# Fitting a nanobody to a surface of rings and arginines

How do you bind a surface that is both oily and charged? This site on a glyoxalase-like domain-containing protein from Micrococcales combines aromatic rings and other nonpolar side chains with several arginines. A binder has to cover the first group without stranding the second away from water or polar partners.

The target sequence: MAYSFQVVIDSRDPHAQADWWAETLGWTVEPSDEDFIRRMIAEGYATEAETTTHHGVLVWASAQAICPPDQVGDRGRQRFLFQAVPEDKTVKNRVH

The starting nanobody (VHH): QVKLEESGGGLVQAGGSLRLSCAASERTDLLESLAWFRQAPGAEREFVAVIINSLLMKYYADSVKGRFTISRDNAKVTVYLQMNNLKREDTAVYFCAVTEKEYTGLRPEDFDYWGQGTQVTVSS

Predicted structure:
């Protein structure tokens, strides 16, 4: 078993933060599984309002992840997960 | 091979609460989807709630939204289902189910490992 490493970052705009940090670190924005998103909507578990389009791709509005390009798809990958929060925080983001 | 064992079922009056537990033989942070399903007599197994670990997202069936809460122990191999304001239509065998596969569906066939089930009976 390999330990996964993930930092969870609260963000007002997960997709803008993911783009900026991926460029800064030389990482990649993880591919969106558009078929999964569509299945979740079609089966009634999610709504269209929980999605958006970013760079022409259907994505979840509330979350985006980045990882090293050579680790995409690896279960043990290093990873940043950016998540939208309901309100702005005045304190340091928590690591998850 | 992941082994799952549910507990916490029982007989409860309408309006009451129960907390189900599912003990997993593997760490829950190694699993992608951690779900509860239920099956009433003569019915197909239906989705109740899920945690999707890669996105830290939770989803609920419409029939249970606002009444049920799925959670997990951060340090442990346990998934919980807190069931509040129980109704007679919630009477069913409740199953814990998990998969390691990212971004599968939420149908029973998308889950690789299942518990034996625990009976929940809601009386008037």
């Amino acid at each position: 078993m390999a330990y996964s490493f993930q930092v969870v970052i609260d963000s007002r705009d997960p997709h803008a933060q993911a783009d900026w940090w991926a460029e800064t670190l030389g990482w990649t924005v993880e591919p969106s599984d558009e078929d999964f998103i569509r299945r979740m909507i079609a089966e009634g578990y999610a709504t269209e309002a929980e999605t958006t389009t970013h760079h022409g791709v259907l994505v979840w509005a509330s979350a985006q992840a980045i990882c090293p390009p050579d680790q995409v798809g690896d279960r043990g990958r290093q990873r940043f997960l950016f998540q939208a929060v309901p309100e702005d925080k005045t304190v340091k983001n928590r690591v998850h | 091979q992941v082994k799952l064992e549910e507990s916490g079922g029982g007989l409860v009056q309408a309006g009451g609460s129960l907390r189900l537990s599912c003990a997993a033989s593997e760490r829950t942070d190694l699993l992608e989807s951690l779900a509860w399903f239920r099956q009433a007599p003569g019915a197909e197994r239906e989705f109740v709630a899920v945690i999707i670990n890669s996105l830290l997202m939770k989803y609920y069936a419409d029939s249970v939204k606002g009444r049920f809460t799925i959670s997990r122990d951060n340090a442990k191999v346990t998934v919980y289902l807190q069931m509040n304001n129980l109704k007679r239509e919630d009477t069913a065998v409740y199953f814990c189910a998990v998969t390691e596969k990212e971004y599968t569906g939420l149908r029973p066939e998308d889950f690789d490992y299942w518990g034996q089930g625990t009976q929940v009976t809601v009386s008037s």

Residues are numbered sequentially along each chain, not by an antibody scheme. All structures and binding outcomes here are computer predictions, not measurements.

The nanobody starts with all three binding loops engaged. In CDR1, L30 meets target M1 and R75. In CDR2, L55 and M57 rest on target W60, while L56 lies against the target's strands. Y59 of CDR2 and L106 of CDR3 share target M40 and Y45. Each variant is compared with the template, meaning the best design so far.

## CDR3 and CDR1 near the arginines

Is there any binding penalty from E102D with Y103W? None is predicted, and no bonus either. In CDR3, the shorter D102 loses the salt bridge to target R77. W103 stays against target F36 but gives up the tyrosine's contact with D33 and the backbone hydrogen bond to R39. Binder Y59 gains packing on target W60, which may compensate. A tie leaves the template unchanged.

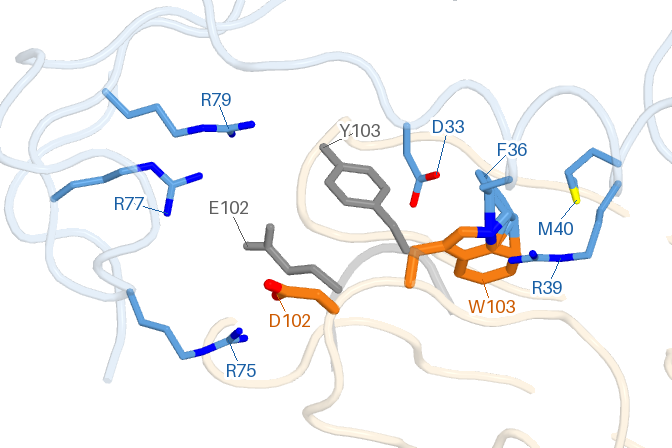
Y103W and E102D near target D33, F36, R39 and R77, with old side chains in gray, new ones in orange and target residues in blue. Each close-up shows one of several predicted models, with close polar atoms joined by dashes; the discussion ignores those that don't recur across predictions.

Would E102R with R107K make a stronger or a weaker candidate? Neither; the prediction is about the same. These CDR3 positions lose their salt bridges, 102 to target R77 and 107 to target E43, and neither new side chain finds a steady partner. The starting design apparently depends little on those charge pairs.

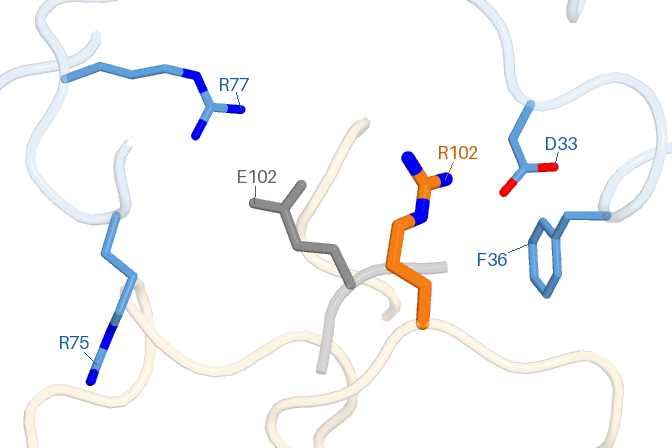
E102R with target D33, F36, R75 and R77.

Does a variant carrying R27K, L30F and L31I bind more tightly or more loosely? It is predicted to bind about as well. In CDR1, F30 lies against target R75, replacing the leucine's packing on M1 and backbone hydrogen bond to R75. Position 31 trades a glancing contact with R75 for one with M1, and position 27 stays out of the interface.

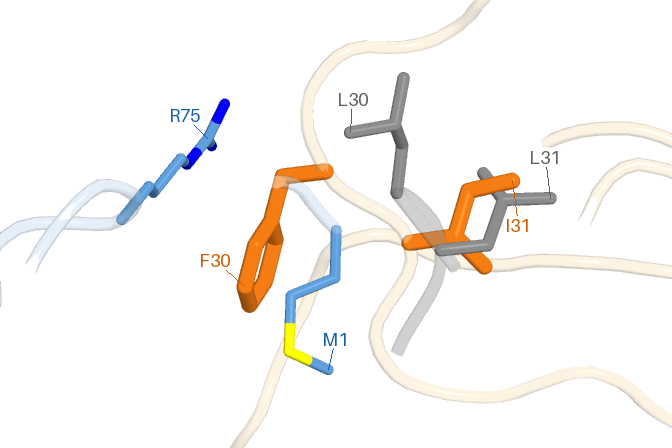
L30F and L31I beside target M1 and R75.

Do Y103G and R107K cost anything? The computed binding shows neither cost nor gain. Glycine removes the ring that covered target D33 and F36, and K107 only grazes target E43, formerly a salt-bridge partner. The backbone hydrogen bond from position 103 to target R39 survives. Such a bond needs no side chain, which may be why so drastic a trim is tolerated.

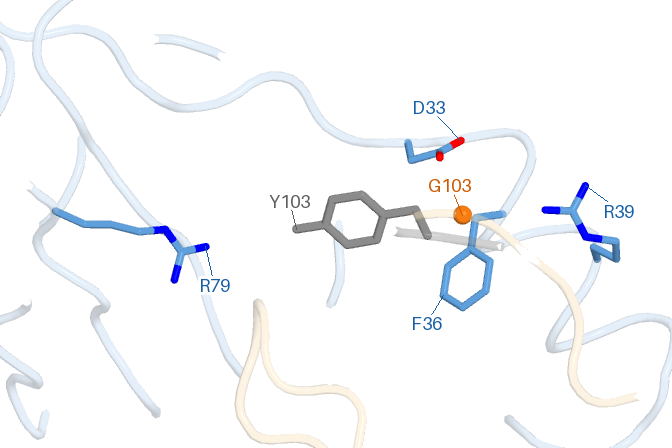
Y103G among target D33, F36, R39 and R79.

Is the variant with E102K and L106K a stronger or a weaker candidate? Weaker, the prediction suggests. In the template, E102 pairs with target R77 and L106 covers target M40 and Y45. Lysines could bring repulsion to the first spot and an awkward charge to the second, but the variant has no reliably modelled placement, so this remains a guess.

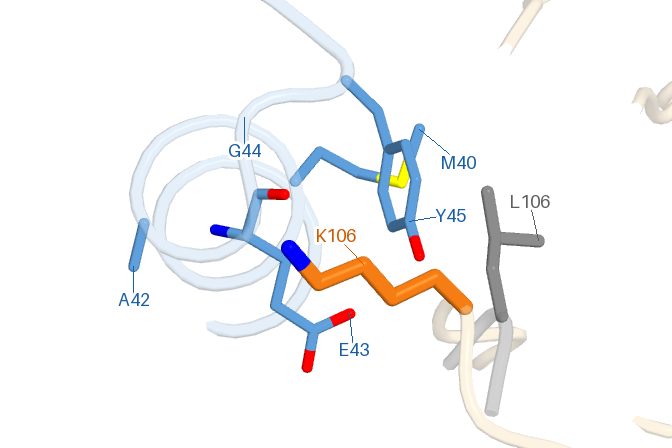
L106K, with the variant laid onto the template's pose, near target M40, E43 and Y45.

## Around target M40, Y45 and W60

Do S54Q, L56N and L106F tighten or loosen the grip? Neither, as modelled. Q54 keeps the backbone hydrogen bond to target R79, and F106 covers target M40 and Y45 as leucine did. N56 only brushes target L81 and Q83, where leucine nestled against both and V8. The salt bridges from binder E102 and R107 also disappear, again without a net cost.

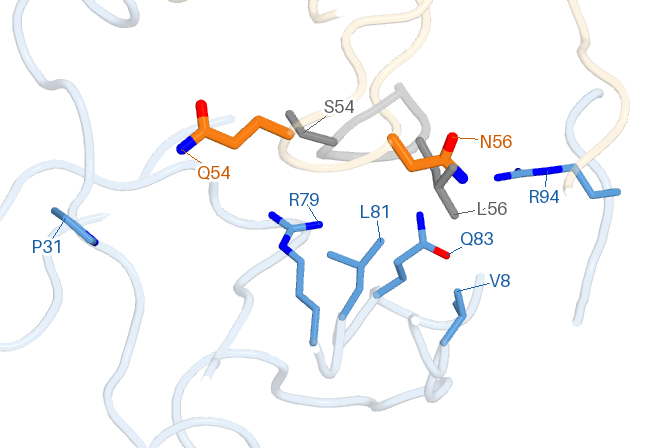
L56N and S54Q near target V8, R79, L81 and Q83.

Is there a penalty for combining L30R, L31F and L106A? Yes, predicted binding falls. The small A106 leaves target Y45 and hardly reaches M40. R30 keeps its backbone hydrogen bond to target R75 but puts a like charge beside it and loses M1, while F31 has no steady partner. Binder Y103 also comes off target F36. Lost packing and repulsion are both plausible causes.

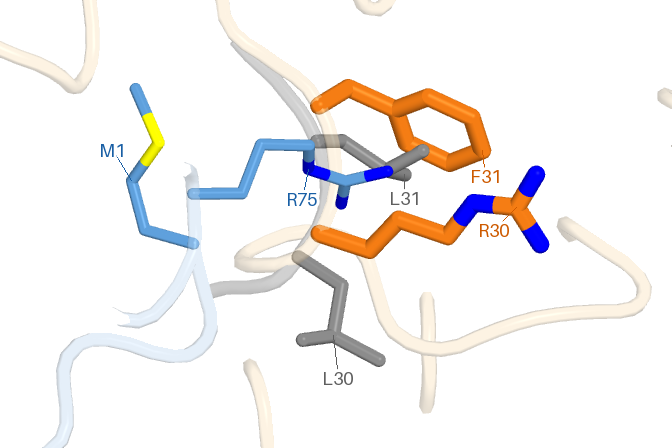
L30R and L31F beside target M1 and R75.

Would L55W with L106D strengthen or weaken the candidate? It seems equivalent in the prediction. W55 loses a backbone hydrogen bond to target Q83 but spreads from W60 onto A63, Q64 and L81. D106 gives up target M40 and sits near the like-charged E43, yet forms a salt bridge with R39 and both touches and hydrogen-bonds to Y45. Gains and losses may cancel.

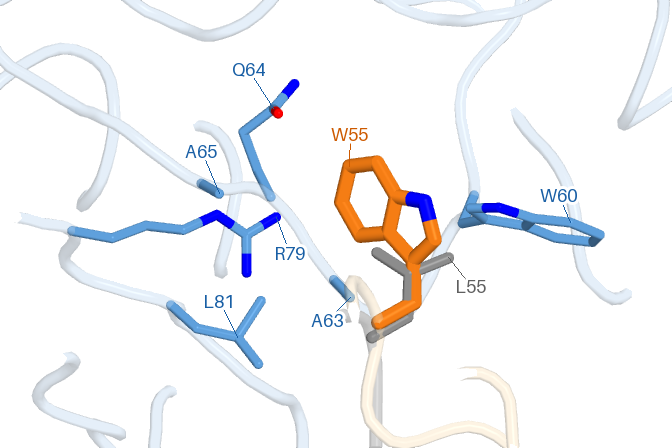
L55W with target W60, A63, Q64 and L81.

Is binding tighter or looser with L31F and E102S? It is expected to be about the same. F31 loses the leucine's faint contact with target R75, and S102 drops the salt bridge to R77. Elsewhere, binder Y103 leaves target F36 while binder Y59 picks up target A46. The starting design remains the template.

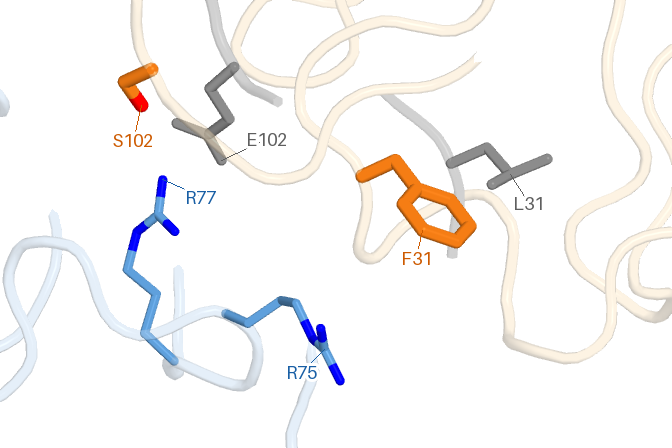
E102S and L31F near target R75 and R77.

Do L55W, Y59L and Y103F carry a binding penalty? Yes, one is predicted. L59 holds target M40 but loses Y45, and W55 moves from target W60 to A63 and Q64. F103 lies on target F36 and M40, without the former links to D33 and R39. Poorer coverage of the target's rings may be responsible, although the CDR3 salt bridges vanish too.

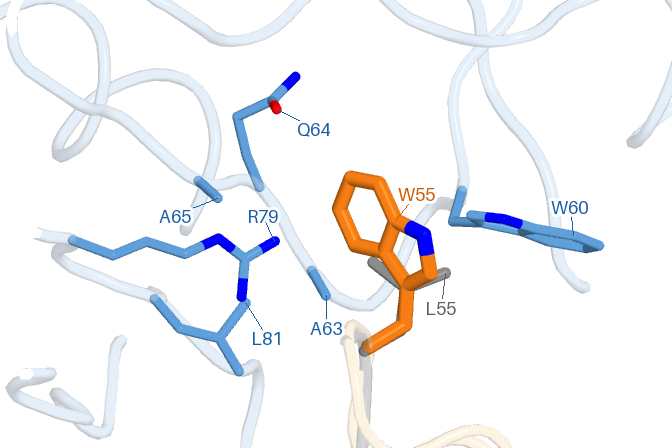
L55W with target W60, A63 and Q64.

Would Y59N, E102L and T104R give a stronger or a weaker candidate? A weaker one, by prediction. They remove the ring that covered target M40 and Y45 and the acid that paired with R77, and add a positive charge where threonine skimmed target F36 and R39. The modelled arrangement is too uncertain to show which change matters.

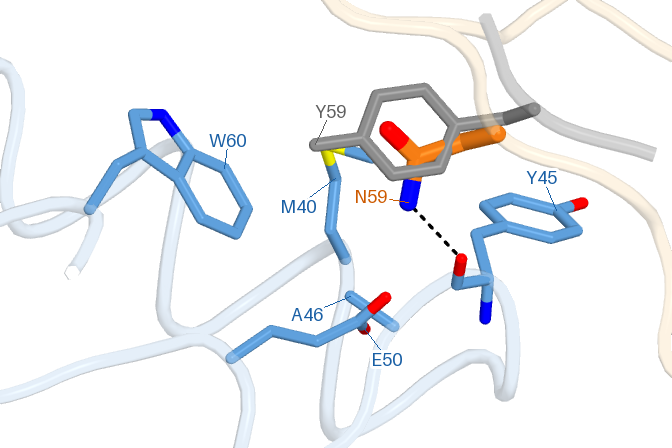
Y59N with target M40, Y45, A46 and W60.

## The loops facing target R75

Does the variant with L31F and E32D bind more tightly or more loosely than the template? Far more tightly, according to the prediction, and it becomes the new template. The contacts explain little of this. F31 grazes target R75 as leucine did, D32 just reaches it where glutamate had no steady contact, and binder R107 loses its salt bridge to target E43.

In this design binder E102 pairs with target R75 as well as R77, so the loops may sit better around the arginines. L31F brought no gain in its earlier combinations, but E32D is untested alone, so the credit belongs to the pair.

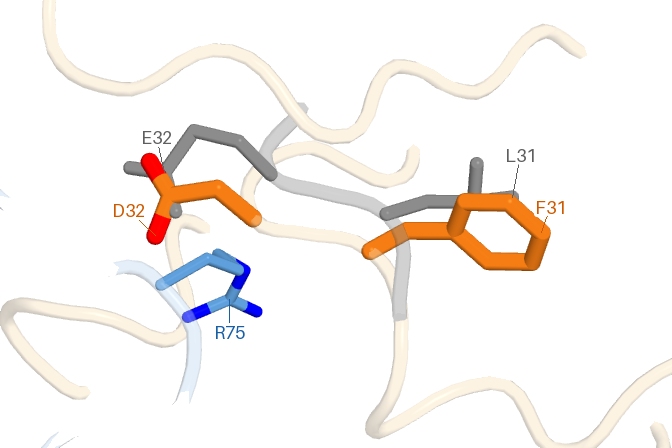
L31F and E32D beside target R75.

Any penalty from adding K58Y and E102Q to this template? Yes, a large predicted one. Position 58 in CDR2 has no steady target contact before or after. Q102 is close to glutamate in shape but uncharged, and the salt bridges to target R75 and R77 give way to faint contacts with Y3 and R77. The acid may matter more now than at the start, though K58Y could contribute.

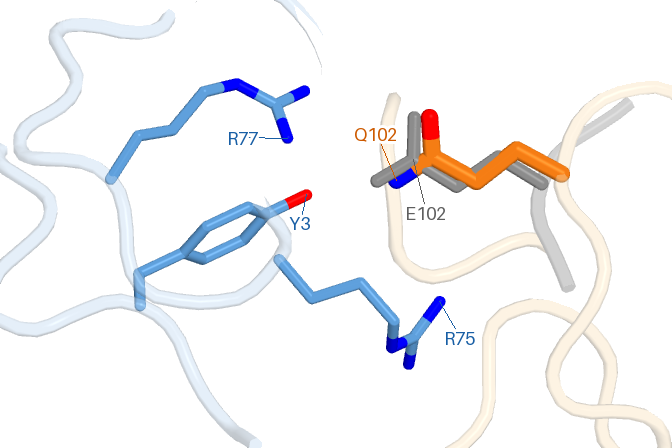
E102Q near target Y3, R75 and R77.

## CDR2 against the aromatic patch

Is the candidate stronger or weaker with L55N and Y59F? Weaker, as computed. The polar N55 only skims target W60, on which leucine rested. F59, lacking just the tyrosine's hydroxyl, keeps target M40 but exchanges Y45 for A46 and W60. Either change could account for the decline.

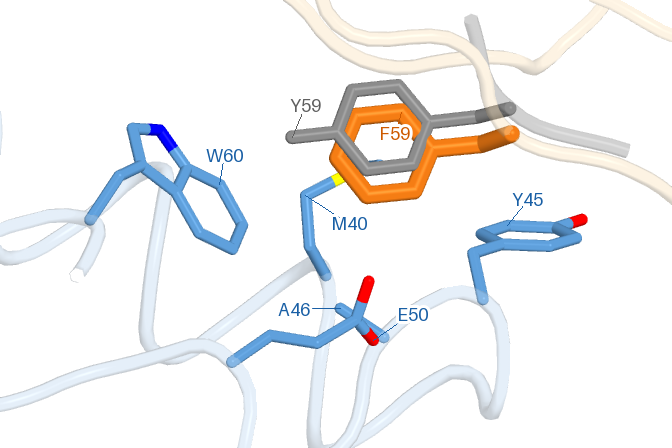
Y59F among target M40, Y45, A46 and W60.

Do S54A, L55V and Y59T make binding tighter or looser? Looser, in the prediction. A54 preserves the backbone hydrogen bond to target R79, and V55 still meets target W60. T59 touches target Y45 and hydrogen-bonds to its backbone, but no longer reaches M40. Threonine may simply be too short to span the patch, although its effect is not isolated.

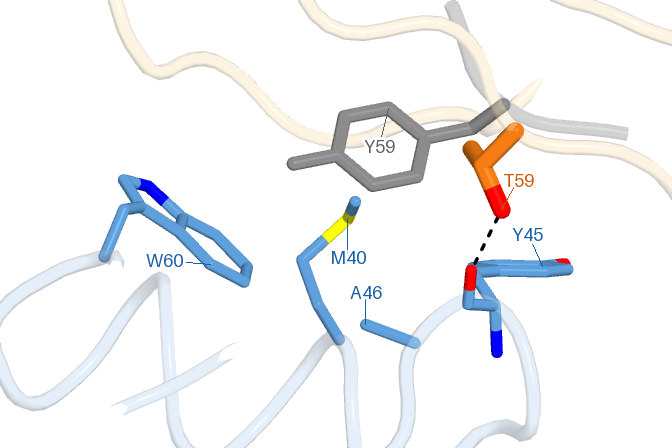
Y59T among target M40, Y45, A46 and W60.

## Target R75, R77 and the N-terminus

Is there a price for F31D with N53V? Yes, predicted binding drops sharply. D31 replaces a ring that grazed target R75 and forms a salt bridge with R77, while position 53 still has no steady contact. The whole binder shifts, and its D29 and D32 pair with target R75. Added salt bridges evidently guarantee nothing: the cost of crowding acids, losing the ring or altering CDR2 may outweigh them.

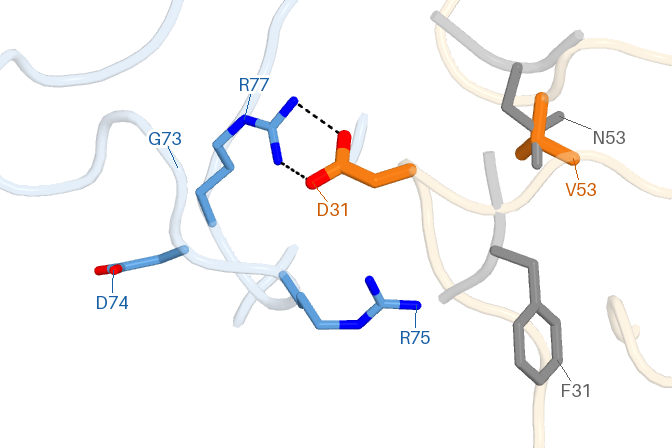
F31D and N53V, with the old binder laid onto the new pose, near target D74, R75 and R77.

Would I51V with E100Q be a stronger or a weaker candidate? Neither; it is modelled as equivalent. Position 51 in CDR2 has no steady target contact either way. In CDR3, Q100 brushes target M1 and R75, where glutamate only brushed R75. That acid made no salt bridge, which may explain why its charge seems dispensable.

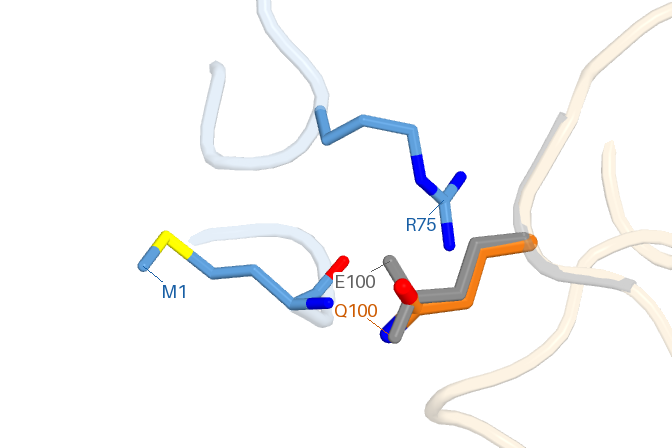
E100Q beside target M1 and R75.

Does the nanobody hold on more tightly or more loosely with L30R and S33N? Its predicted hold is about the same. L30 barely reaches target R75 in this template, whereas R30 makes a backbone hydrogen bond to it and leans on target M1. Binder position 33 stays out of contact. The added contacts bring no clear gain, so the template stands.

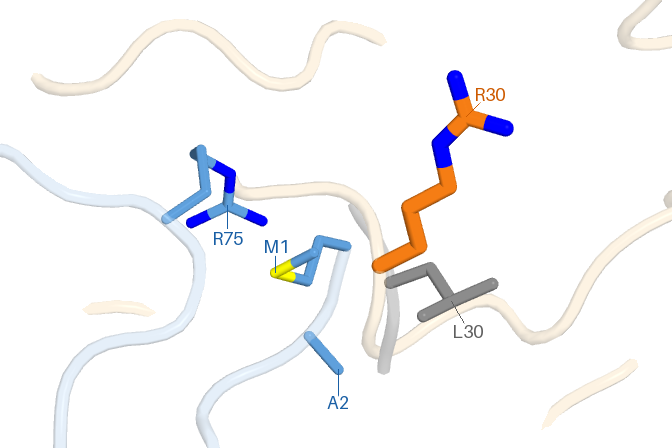
L30R beside target M1, A2 and R75.

## CDR2 along the target's strands

Any binding penalty from L56N, M57S and K58S? None; the prediction is a bonus, and all three are carried forward. N56 gives up target L81 but stays against V8 and Q83, adding a hydrogen bond to Q83. S57 leaves target W60 and just touches Q83, while position 58 still has no steady partner.

Nearby, binder N53 and L55 gain backbone hydrogen bonds to target Q6 and Q83, respectively. Binder Y103 gains a hydrogen bond to target R79, and binder I52 comes off target F36. Smaller, polar side chains may let the loop settle against the strands. L56N also appeared in an earlier tie, so it cannot be credited alone.

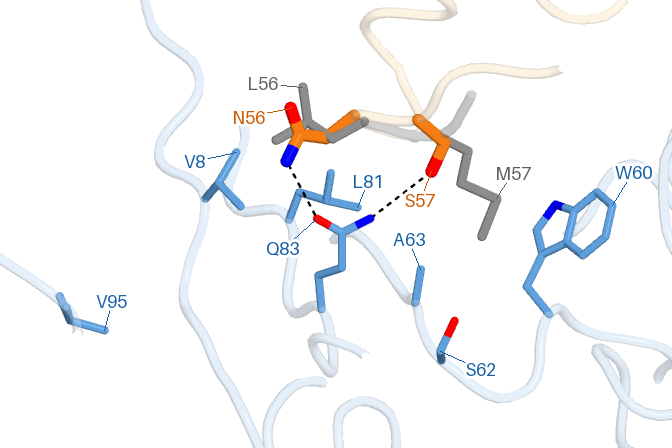
L56N and M57S near target V8, W60, L81 and Q83.

## The whole interface

The best design overall carries L31F, E32D, L56N, M57S and K58S. It is predicted to bind far better than the start, with a confidently modelled interface.

Its sequence: QVKLEESGGGLVQAGGSLRLSCAASERTDLFDSLAWFRQAPGAEREFVAVIINSLNSSYYADSVKGRFTISRDNAKVTVYLQMNNLKREDTAVYFCAVTEKEYTGLRPEDFDYWGQGTQVTVSS

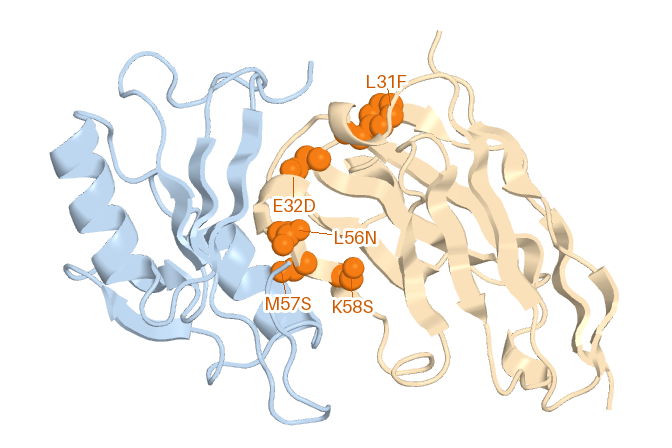
The final complex, with the target in pale blue, the binder in pale orange and side chains that differ from the start as orange spheres.

On the nonpolar patch, the predictions favor a tyrosine at binder position 59, spanning target M40 and Y45. Every variant replacing it fares worse, though always alongside other substitutions. Binder L106 shares that patch, framework F47 adds to the cover on Y45, and L55 rests on target W60. Variants with phenylalanine or even aspartate at 106 keep contact with Y45 and hold level, while those with alanine or lysine fall behind.

Near target R75 and R77, the predictions favor binder F31 with D32 and, once those are present, an acid at 102. Along the strands, they favor N56, S57 and S58 as a group, with N56 hydrogen-bonding to target Q83. Binder positions 54 and 103 can keep their backbone hydrogen bonds with quite different side chains, and the salt bridge from 107 appears optional.

The changes to avoid are those that uncover target M40 or Y45, or that trade the ring at 31 for another acid simply because arginines are near. The favored binder keeps the oily patch covered, hydrogen-bonds along the strands and meets the arginines with a well-placed glutamate.